# A minibinder against limonene-1,2-epoxide hydrolase

Our target is limonene-1,2-epoxide hydrolase from Hyphomicrobiales, possibly just one domain of it: MLVAGDIAYEVRYDLGWPHVVRGRTELMDQFKGYIGSIRLQSADELFVNKAANGRVVVVEYDIHGMVLATGAKYENRFCSSIELENRKIARWRDYMDSHAAWNALTAKGS

Our starting design is a 64-residue minibinder: MDLYEELKSNPEAVRILRKYGPRGFPIFFIAKYAEDSVSEEFIEEVKEFFKSAFKLYSLLLEEQ

The predicted pose of the binder on its target:
Amino acid sequence: MLVAGDIAYEVRYDLGWPHVVRGRTELMDQFKGYIGSIRLQSADELFVNKAANGRVVVVEYDIHGMVLATGAKYENRFCSSIELENRKIARWRDYMDSHAAWNALTAKGS
Amino acid sequence: MDLYEELKSNPEAVRILRKYGPRGFPIFFIAKYAEDSVSEEFIEEVKEFFKSAFKLYSLLLEEQ
Repeated sequence: MLVAGDIAYEVRYDLGWPHVVRGRTELMDQFKGYIGSIRLQSADELFVNKAANGRVVVVEYDIHGMVLATGAKYENRFCSSIELENRKIARWRDYMDSHAAWNALTAKGS
Repeated sequence: MDLYEELKSNPEAVRILRKYGPRGFPIFFIAKYAEDSVSEEFIEEVKEFFKSAFKLYSLLLEEQ
């Protein structure tokens, strides 16, 4: 497994979810839950850069998809700051447009 | 062989994509292949891995 057992996954936005998810299992559950709500169809506007220390990678991208419960079109933009240690992800800080996500996830339908 | 076809023919990659989706998959690639210093060539590989994961996931959703 490529993720440290004590990884800290930080949710840098406020949707009423926990702001820190600790541990590999909890992280994988987060992503499993995400695709249970959102059908991801494509991504673009990809920008990847590295910090001067060579241990942090920043990935920016837009996503295009659909809210499964309602069929509503969903678009967002992410910025992930990923710190590597001993060839594993030690810390992952996630940013996105929480207003777009809130509107999409609380909509009643199309 | 391009990365998309390599992933499509890998049962483990397909299983992980079906269960967890593509959003985290490229980031795990970063961790697996990164050394102590991340090169510009590696950055381009991350981009291609990201695109391939999303493309494959879209195909997997259509096959359900």

The site spans the target's strands and neighboring helices and loops. The binder's Arg23 reaches in among aromatic side chains to the target's Asp94. Binder helix 3 meets a hydrophobic patch around target Ile82, Ile89 and Trp92, the following loop passes target Lys50 and Arg87, and helix 4 lies along the strands.

Nothing here is measured in a lab: every structure is computed, and every effect is judged from a model's prediction. We compare each mutant with the template, meaning the best design so far.

## The loop between helices 3 and 4

We begin with V38A. The binder's Val38 packs against target Lys50 and Val57, and its backbone hydrogen-bonds to Lys50. The predicted call is enhanced binding, so this mutant becomes the template. Ala38 only grazes Lys50, but the backbones of binder Ala34 and Ser37 now bond to that lysine. Ala34 releases target Arg87, which forms a salt bridge with binder Asp36. A smaller side chain may let the loop settle more comfortably.

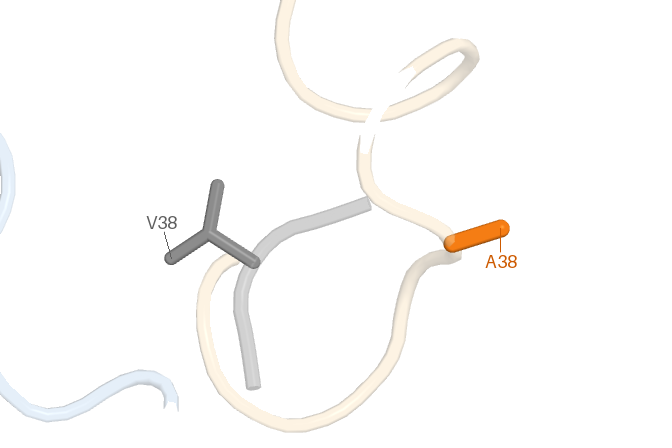
V38A, with the old binder laid onto the new pose and no target residue near enough to draw; in close-ups, old side chains are gray, new ones orange and target residues blue. Only one of the repeated predictions is pictured each time, with dashes for its possible hydrogen bonds; only those that persist from model to model count as bonds in the text.

## Helix 3, Arg23 and outlying positions

Next come F28E and K47R. The binder's Phe28 sits against target Val3, Leu27, Met28, Ile89 and Trp92, while Lys47, in helix 4, touches target Leu46. This mutant should bind far less tightly than the template. No reliable pose emerges. A charge in that greasy patch is the likelier culprit, though the substitutions are not separated.

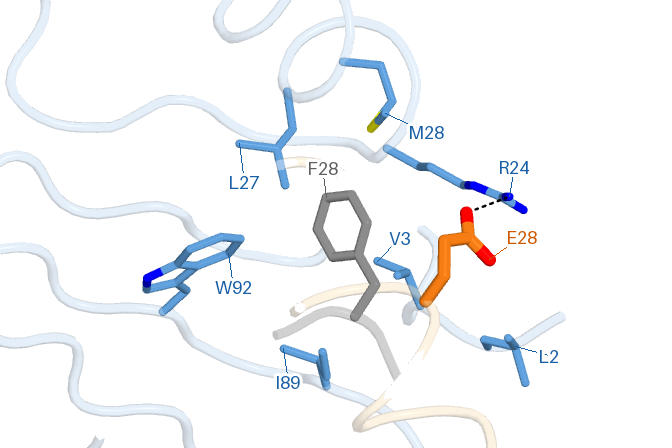
F28E with target Leu2, Val3, Arg24, Leu27, Met28, Ile89 and Trp92.

Now we pair R23F with I27V. The binder's Arg23 packs against target Phe31, Tyr34, Leu40 and Phe78, hydrogen-bonds to Tyr61 and forms a salt bridge with Asp94. Binder Ile27 touches target Ile82 and Trp92. What this does to predicted binding is reduce it sharply, leaving the placement uncertain. Phenylalanine cannot supply arginine's polar bonds and valine shortens a hydrophobic contact, so either could contribute.

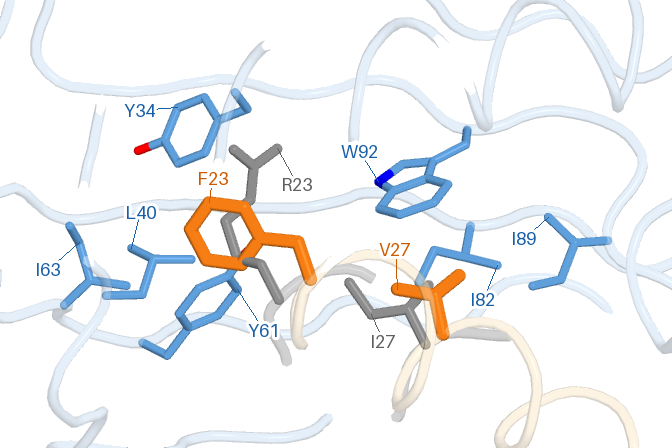
R23F and I27V with target Tyr34, Leu40, Tyr61, Ile63, Ile82, Ile89 and Trp92.

K51Q alters a helix 4 lysine that rests on target Leu46. This substitution has an essentially neutral influence on predicted binding, and we keep the template. Glutamine touches the same leucine, although binder Lys32 loses a backbone bond to target Arg87. The charge at position 51 seems dispensable.

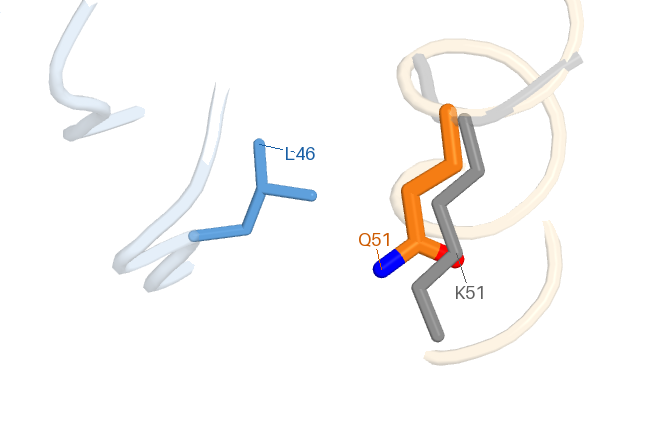
K51Q beside target Leu46.

Consider E12L with F29I. The binder's Glu12, in helix 2, has no stable partner on the target, while Phe29 leans on target Leu2. Once both are in the sequence, affinity is expected to be much lower. The model finds no dependable pose, and such sparse contacts do little to explain why.

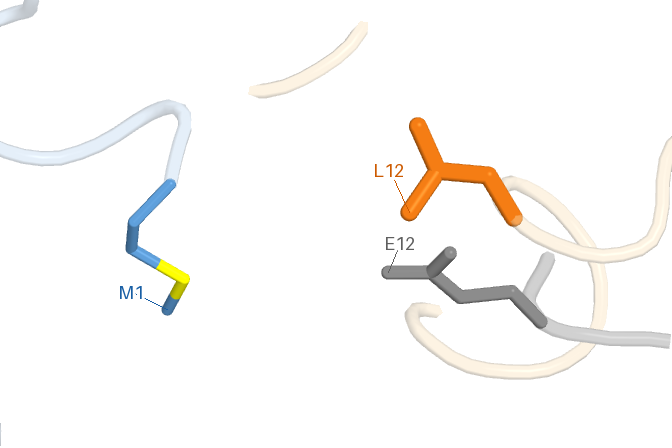
E12L near target Met1.

## Helix 4 against the strands

F42A removes a binder ring that lies on target Lys50 and Val57. The prediction here is reduced binding. Ala42 makes no lasting contact, and elsewhere binder Arg23 loses target Phe31 and binder Phe28 loses target Leu27. New packing on target Val59 and Ala43 apparently cannot make up for the missing ring.

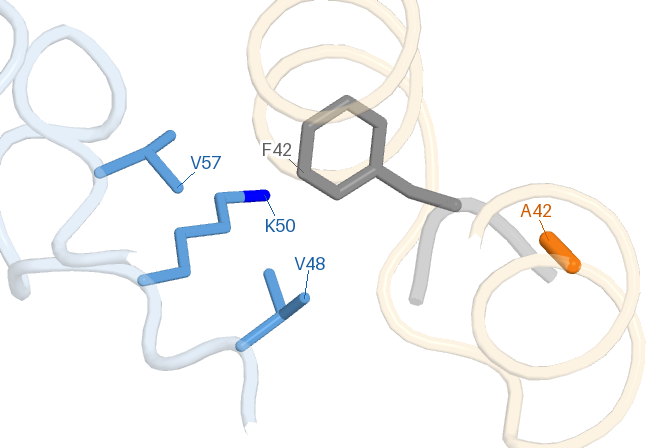
F42A with target Val48, Lys50 and Val57.

F42L puts a leucine in place of that same ring. This mutant should bind less tightly than the template. Leu42 keeps target Lys50 but misses Val57, while binder Ala34 picks up target Leu84. Taken with alanine, this suggests that the position needs phenylalanine's reach or flat face as well as its hydrophobicity.

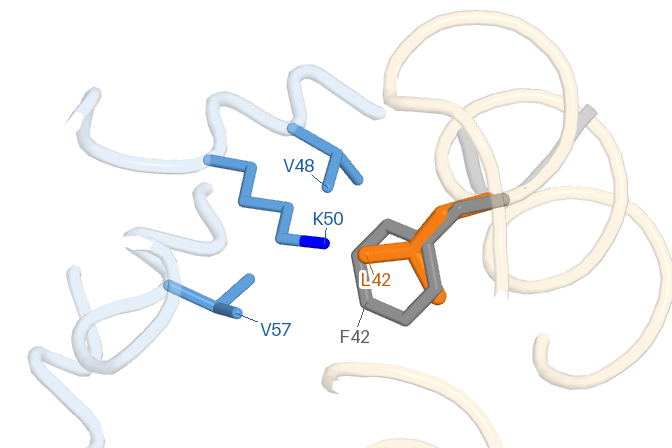
F42L with target Val48, Lys50 and Val57.

Then we have D36F and F54N. The binder's Asp36 makes the salt bridge to target Arg87, and Phe54 covers target Leu40, Ser42, Ala43 and Ile63. The modelled effect on binding is a steep drop, with no trustworthy pose. Losing a charge pair, losing a broad nonpolar contact, or both could account for it.

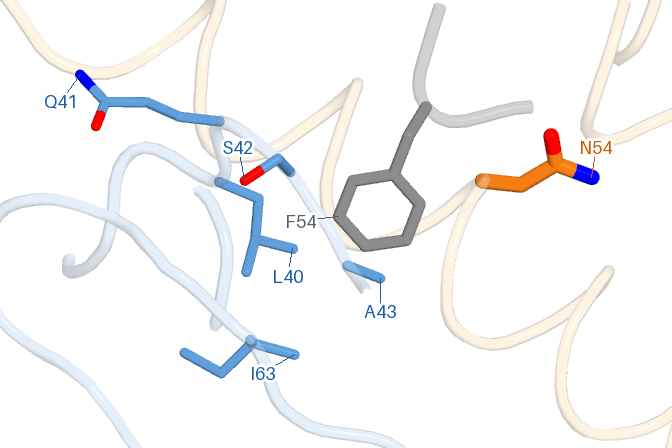
F54N, laid onto the template's pose, with target Leu40, Gln41, Ser42, Ala43 and Ile63.

F42Y and F50L change two helix 4 rings together. Binder Phe42 contacts target Lys50 and Val57, and binder Phe50 contacts target Leu46, Val59 and Tyr61. The pair strongly disfavors binding in the prediction, and the binder is no longer placed with confidence. The added hydroxyl may fit poorly, or leucine may underfill its space; we cannot tell which.

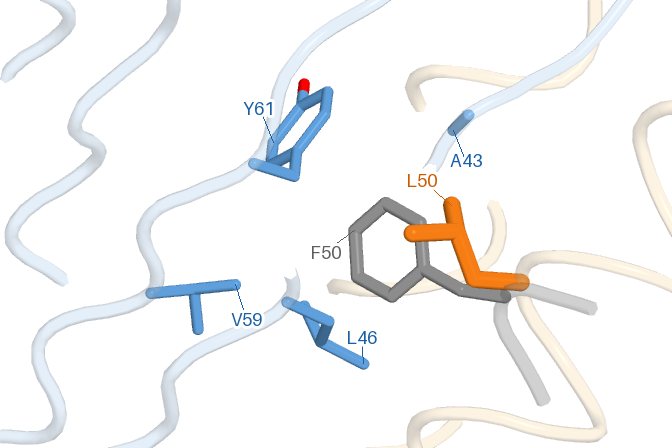
F50L with target Ala43, Leu46, Val59 and Tyr61.

## Across the central interface

R23P with F50I replaces the arginine that reaches target Asp94 and the ring on target Leu46, Val59 and Tyr61. With these in place, predicted affinity is lower. Pro23 still touches target Phe31, Tyr34 and Leu40, but loses Phe78 and the bonds to Tyr61 and Asp94. Ile50 retains only Leu46. Both side chains seem to fall short of their former partners.

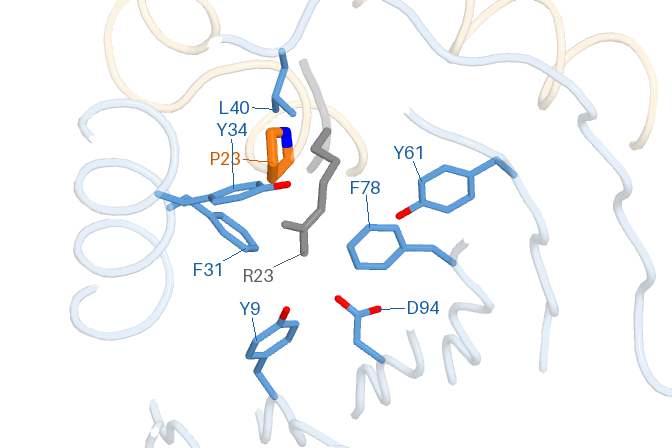
R23P with target Tyr9, Phe31, Tyr34, Leu40, Tyr61, Phe78 and Asp94.

We turn to A31L and I43T. The binder's Ala31 nestles against target Arg87 and Lys88, and Ile43 rests on target Val48. The computed call is greatly reduced binding, without a settled pose. Leucine might crowd a close approach, while threonine makes a nonpolar contact more polar.

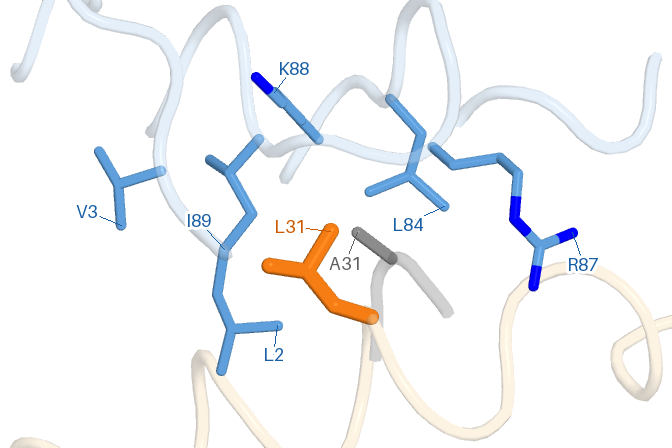
A31L with target Leu2, Val3, Leu84, Arg87, Lys88 and Ile89.

A34V and F50W both add bulk. Binder Ala34 bonds through its backbone to target Lys50, and Phe50 lies on target Leu46, Val59 and Tyr61. We expect this mutant to bind less tightly than the template. Val34 keeps the bond and adds packing on Lys50, Val57 and Leu84, while Trp50 holds Tyr61 but trades Leu46 and Val59 for Ala43. Binder Phe28 slips off target Leu27 and Met28, so the bulk may displace helix 3.

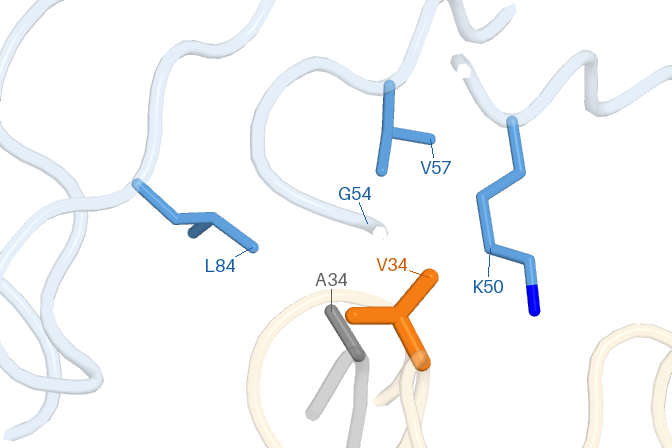
A34V with target Lys50, Gly54, Val57 and Leu84.

F28L changes only the binder ring that meets target Val3, Leu27, Met28, Ile89 and Trp92. What it does to predicted binding is cut it drastically. No convincing pose remains. Since leucine is also hydrophobic, this patch probably needs the ring's size and shape, which would fit the earlier glutamate result too.

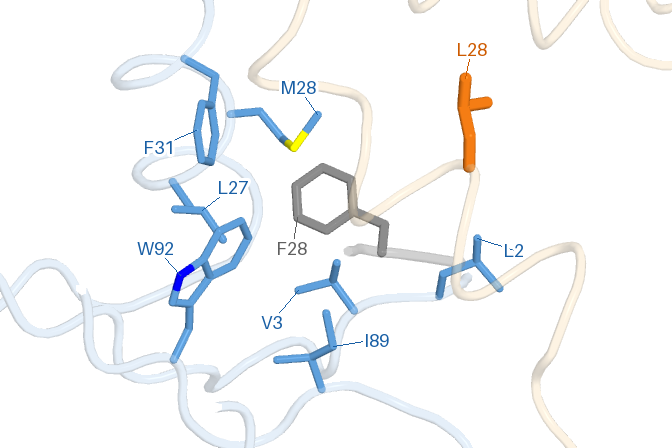
F28L, laid onto the template's pose, with target Leu2, Val3, Leu27, Met28, Phe31, Ile89 and Trp92.

I43H and F50Q bring polar groups to helix 4, where Ile43 touches target Val48 and Phe50 touches target Leu46, Val59 and Tyr61. Their combined influence on predicted binding is about neutral, and the template stays. His43 packs on target Phe47 and Val48 and hydrogen-bonds to the Leu46 backbone. Gln50 touches only Ala43, and binder Arg23 loses its bond to Tyr61. Histidine's gains may offset the losses.

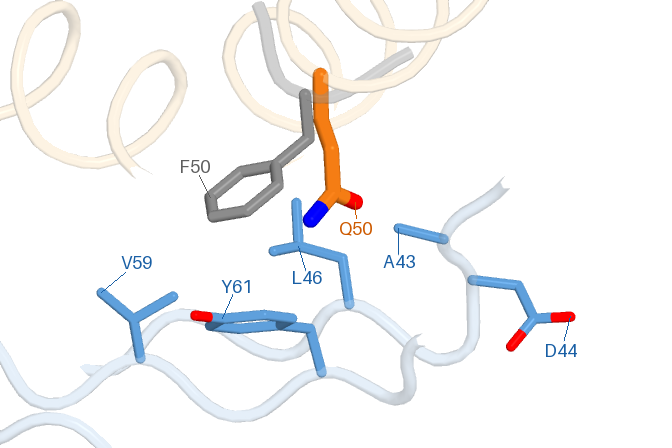
F50Q with target Ala43, Asp44, Leu46, Val59 and Tyr61.

## The binder's loops and their flanking helices

G21Q adds a side chain to a loop glycine that just brushes target Ile35. Once it is in the sequence, affinity is predicted to be far lower, and the pose becomes uncertain. Glycine may permit a backbone turn or a close approach that glutamine cannot, just ahead of binder Arg23.

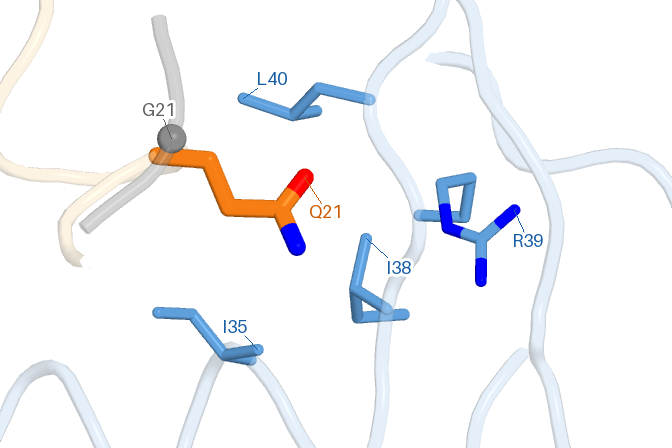
G21Q with target Ile35, Ile38, Arg39 and Leu40.

Now take S39N with Y57F. The binder's Ser39 lightly touches target Lys50, and Tyr57 skims target Ile35 and Leu40. The predicted verdict is much weaker binding, with no reliable placement. These faint contacts do not explain so large an effect.

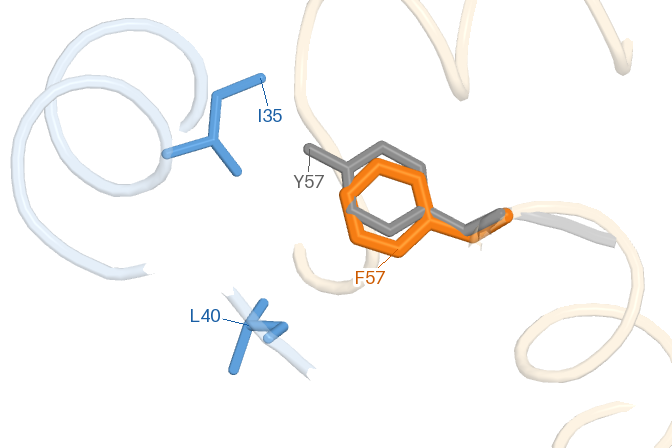
Y57F, laid onto the template's pose, with target Ile35 and Leu40.

Next are E35P and F50Y. Binder Glu35 hardly meets target Gly54 and Arg87, while Phe50 packs on target Leu46, Val59 and Tyr61. This mutant should bind far more tightly than the template, and it takes over that role. Pro35 packs on target Leu84, and Tyr50 keeps the old ring's partners. Helix 3 also adjusts: its Ile27 gains target Leu27 and Phe31, Ile30 takes over target Ile82, and Phe28 leaves target Leu27 and Trp92. Proline may stiffen the loop in a useful shape, but neither substitution can be credited alone.

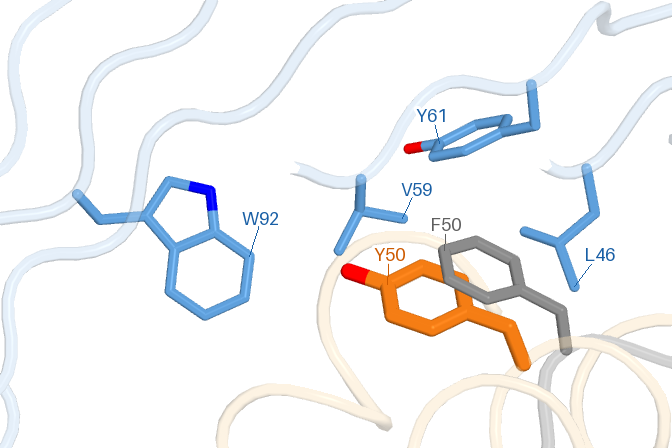
F50Y with target Leu46, Val59, Tyr61 and Trp92.

R23P now appears by itself. In this template, binder Arg23 packs against target Phe31, Tyr34, Leu40, Tyr61 and Phe78 and pairs with Asp94. The computed effect is a severe loss of binding, with no secure pose. As with the earlier mutants here, the likely explanation is that this pocket suits a long side chain with a positive tip.

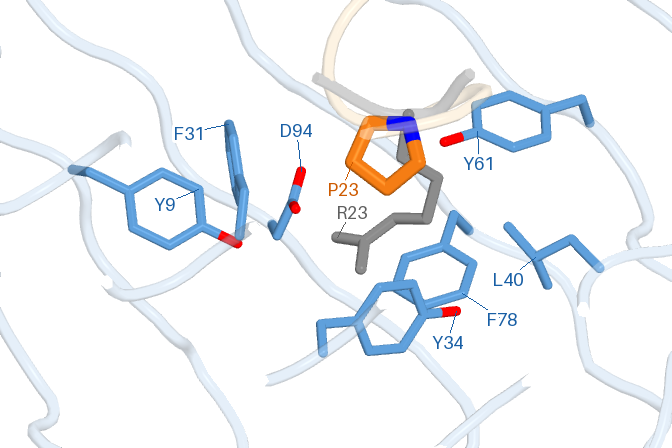
R23P with target Tyr9, Phe31, Tyr34, Leu40, Tyr61, Phe78 and Asp94.

I30V comes with A38V. Binder Ile30 packs on target Ile82, Ile89 and Trp92, while Ala38 lies against target Gly54, sharing a backbone hydrogen bond. Together they strongly disfavor predicted binding. Val30 retains only Ile89. Val38 keeps Gly54 and adds Lys50, Arg55 and Val57, yet binder Asp36 loses its bond to the target's Arg87 backbone. Thinner helix 3 packing and a crowded loop may both contribute.

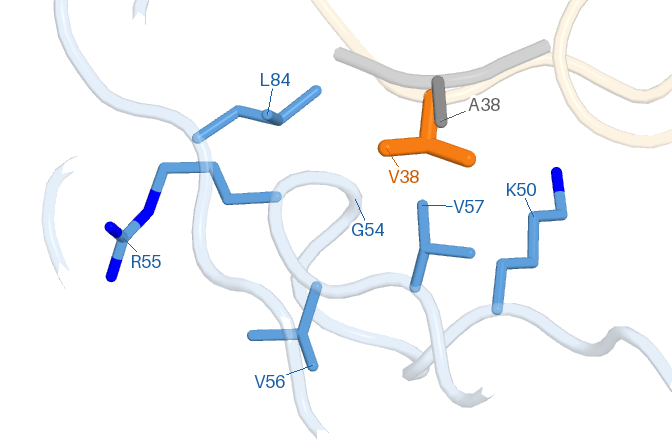
A38V with target Lys50, Gly54, Arg55, Val56, Val57 and Leu84.

## What this target wants

The best design carries E35P, V38A and F50Y, and is predicted to bind far better than the start, with a confidently modelled interface: MDLYEELKSNPEAVRILRKYGPRGFPIFFIAKYAPDSASEEFIEEVKEFYKSAFKLYSLLLEEQ

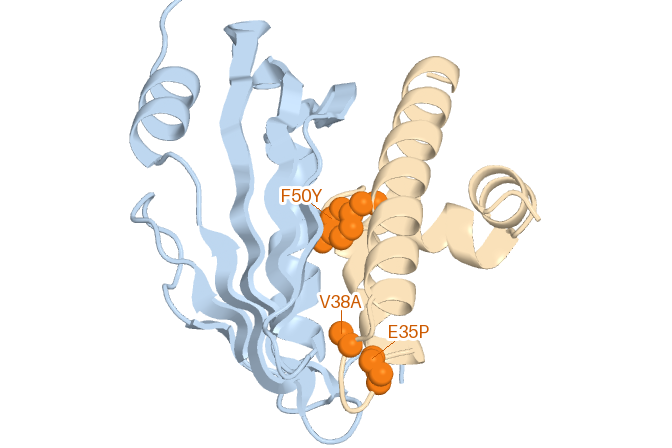
The whole final complex, with the target pale blue, the binder pale orange and side chains that differ from the start as orange spheres.

The predictions favor arginine at binder position 23, reaching through the target's aromatic pocket to Asp94, with glycine nearby at 21. They favor phenylalanine at 28, beside target Met28, and at 42, where leucine and alanine both fall short. Isoleucines at 27 and 30 and phenylalanine at 54 supply further hydrophobic packing, although none is changed alone.

In the binder's loop, the predictions favor a small alanine at 38. Proline at 35, against target Leu84, is favored together with tyrosine at 50, over target Leu46, Val59 and Tyr61. Position 51 tolerates glutamine, and position 50 does too when histidine occupies 43.

The predictions argue against removing the arginine, shrinking the rings at 28 and 42, or filling the space at glycine 21. More tentatively, they discourage extra bulk at 31 and 34. In the loop especially, a side chain that touches more of this target need not make a better predicted binder.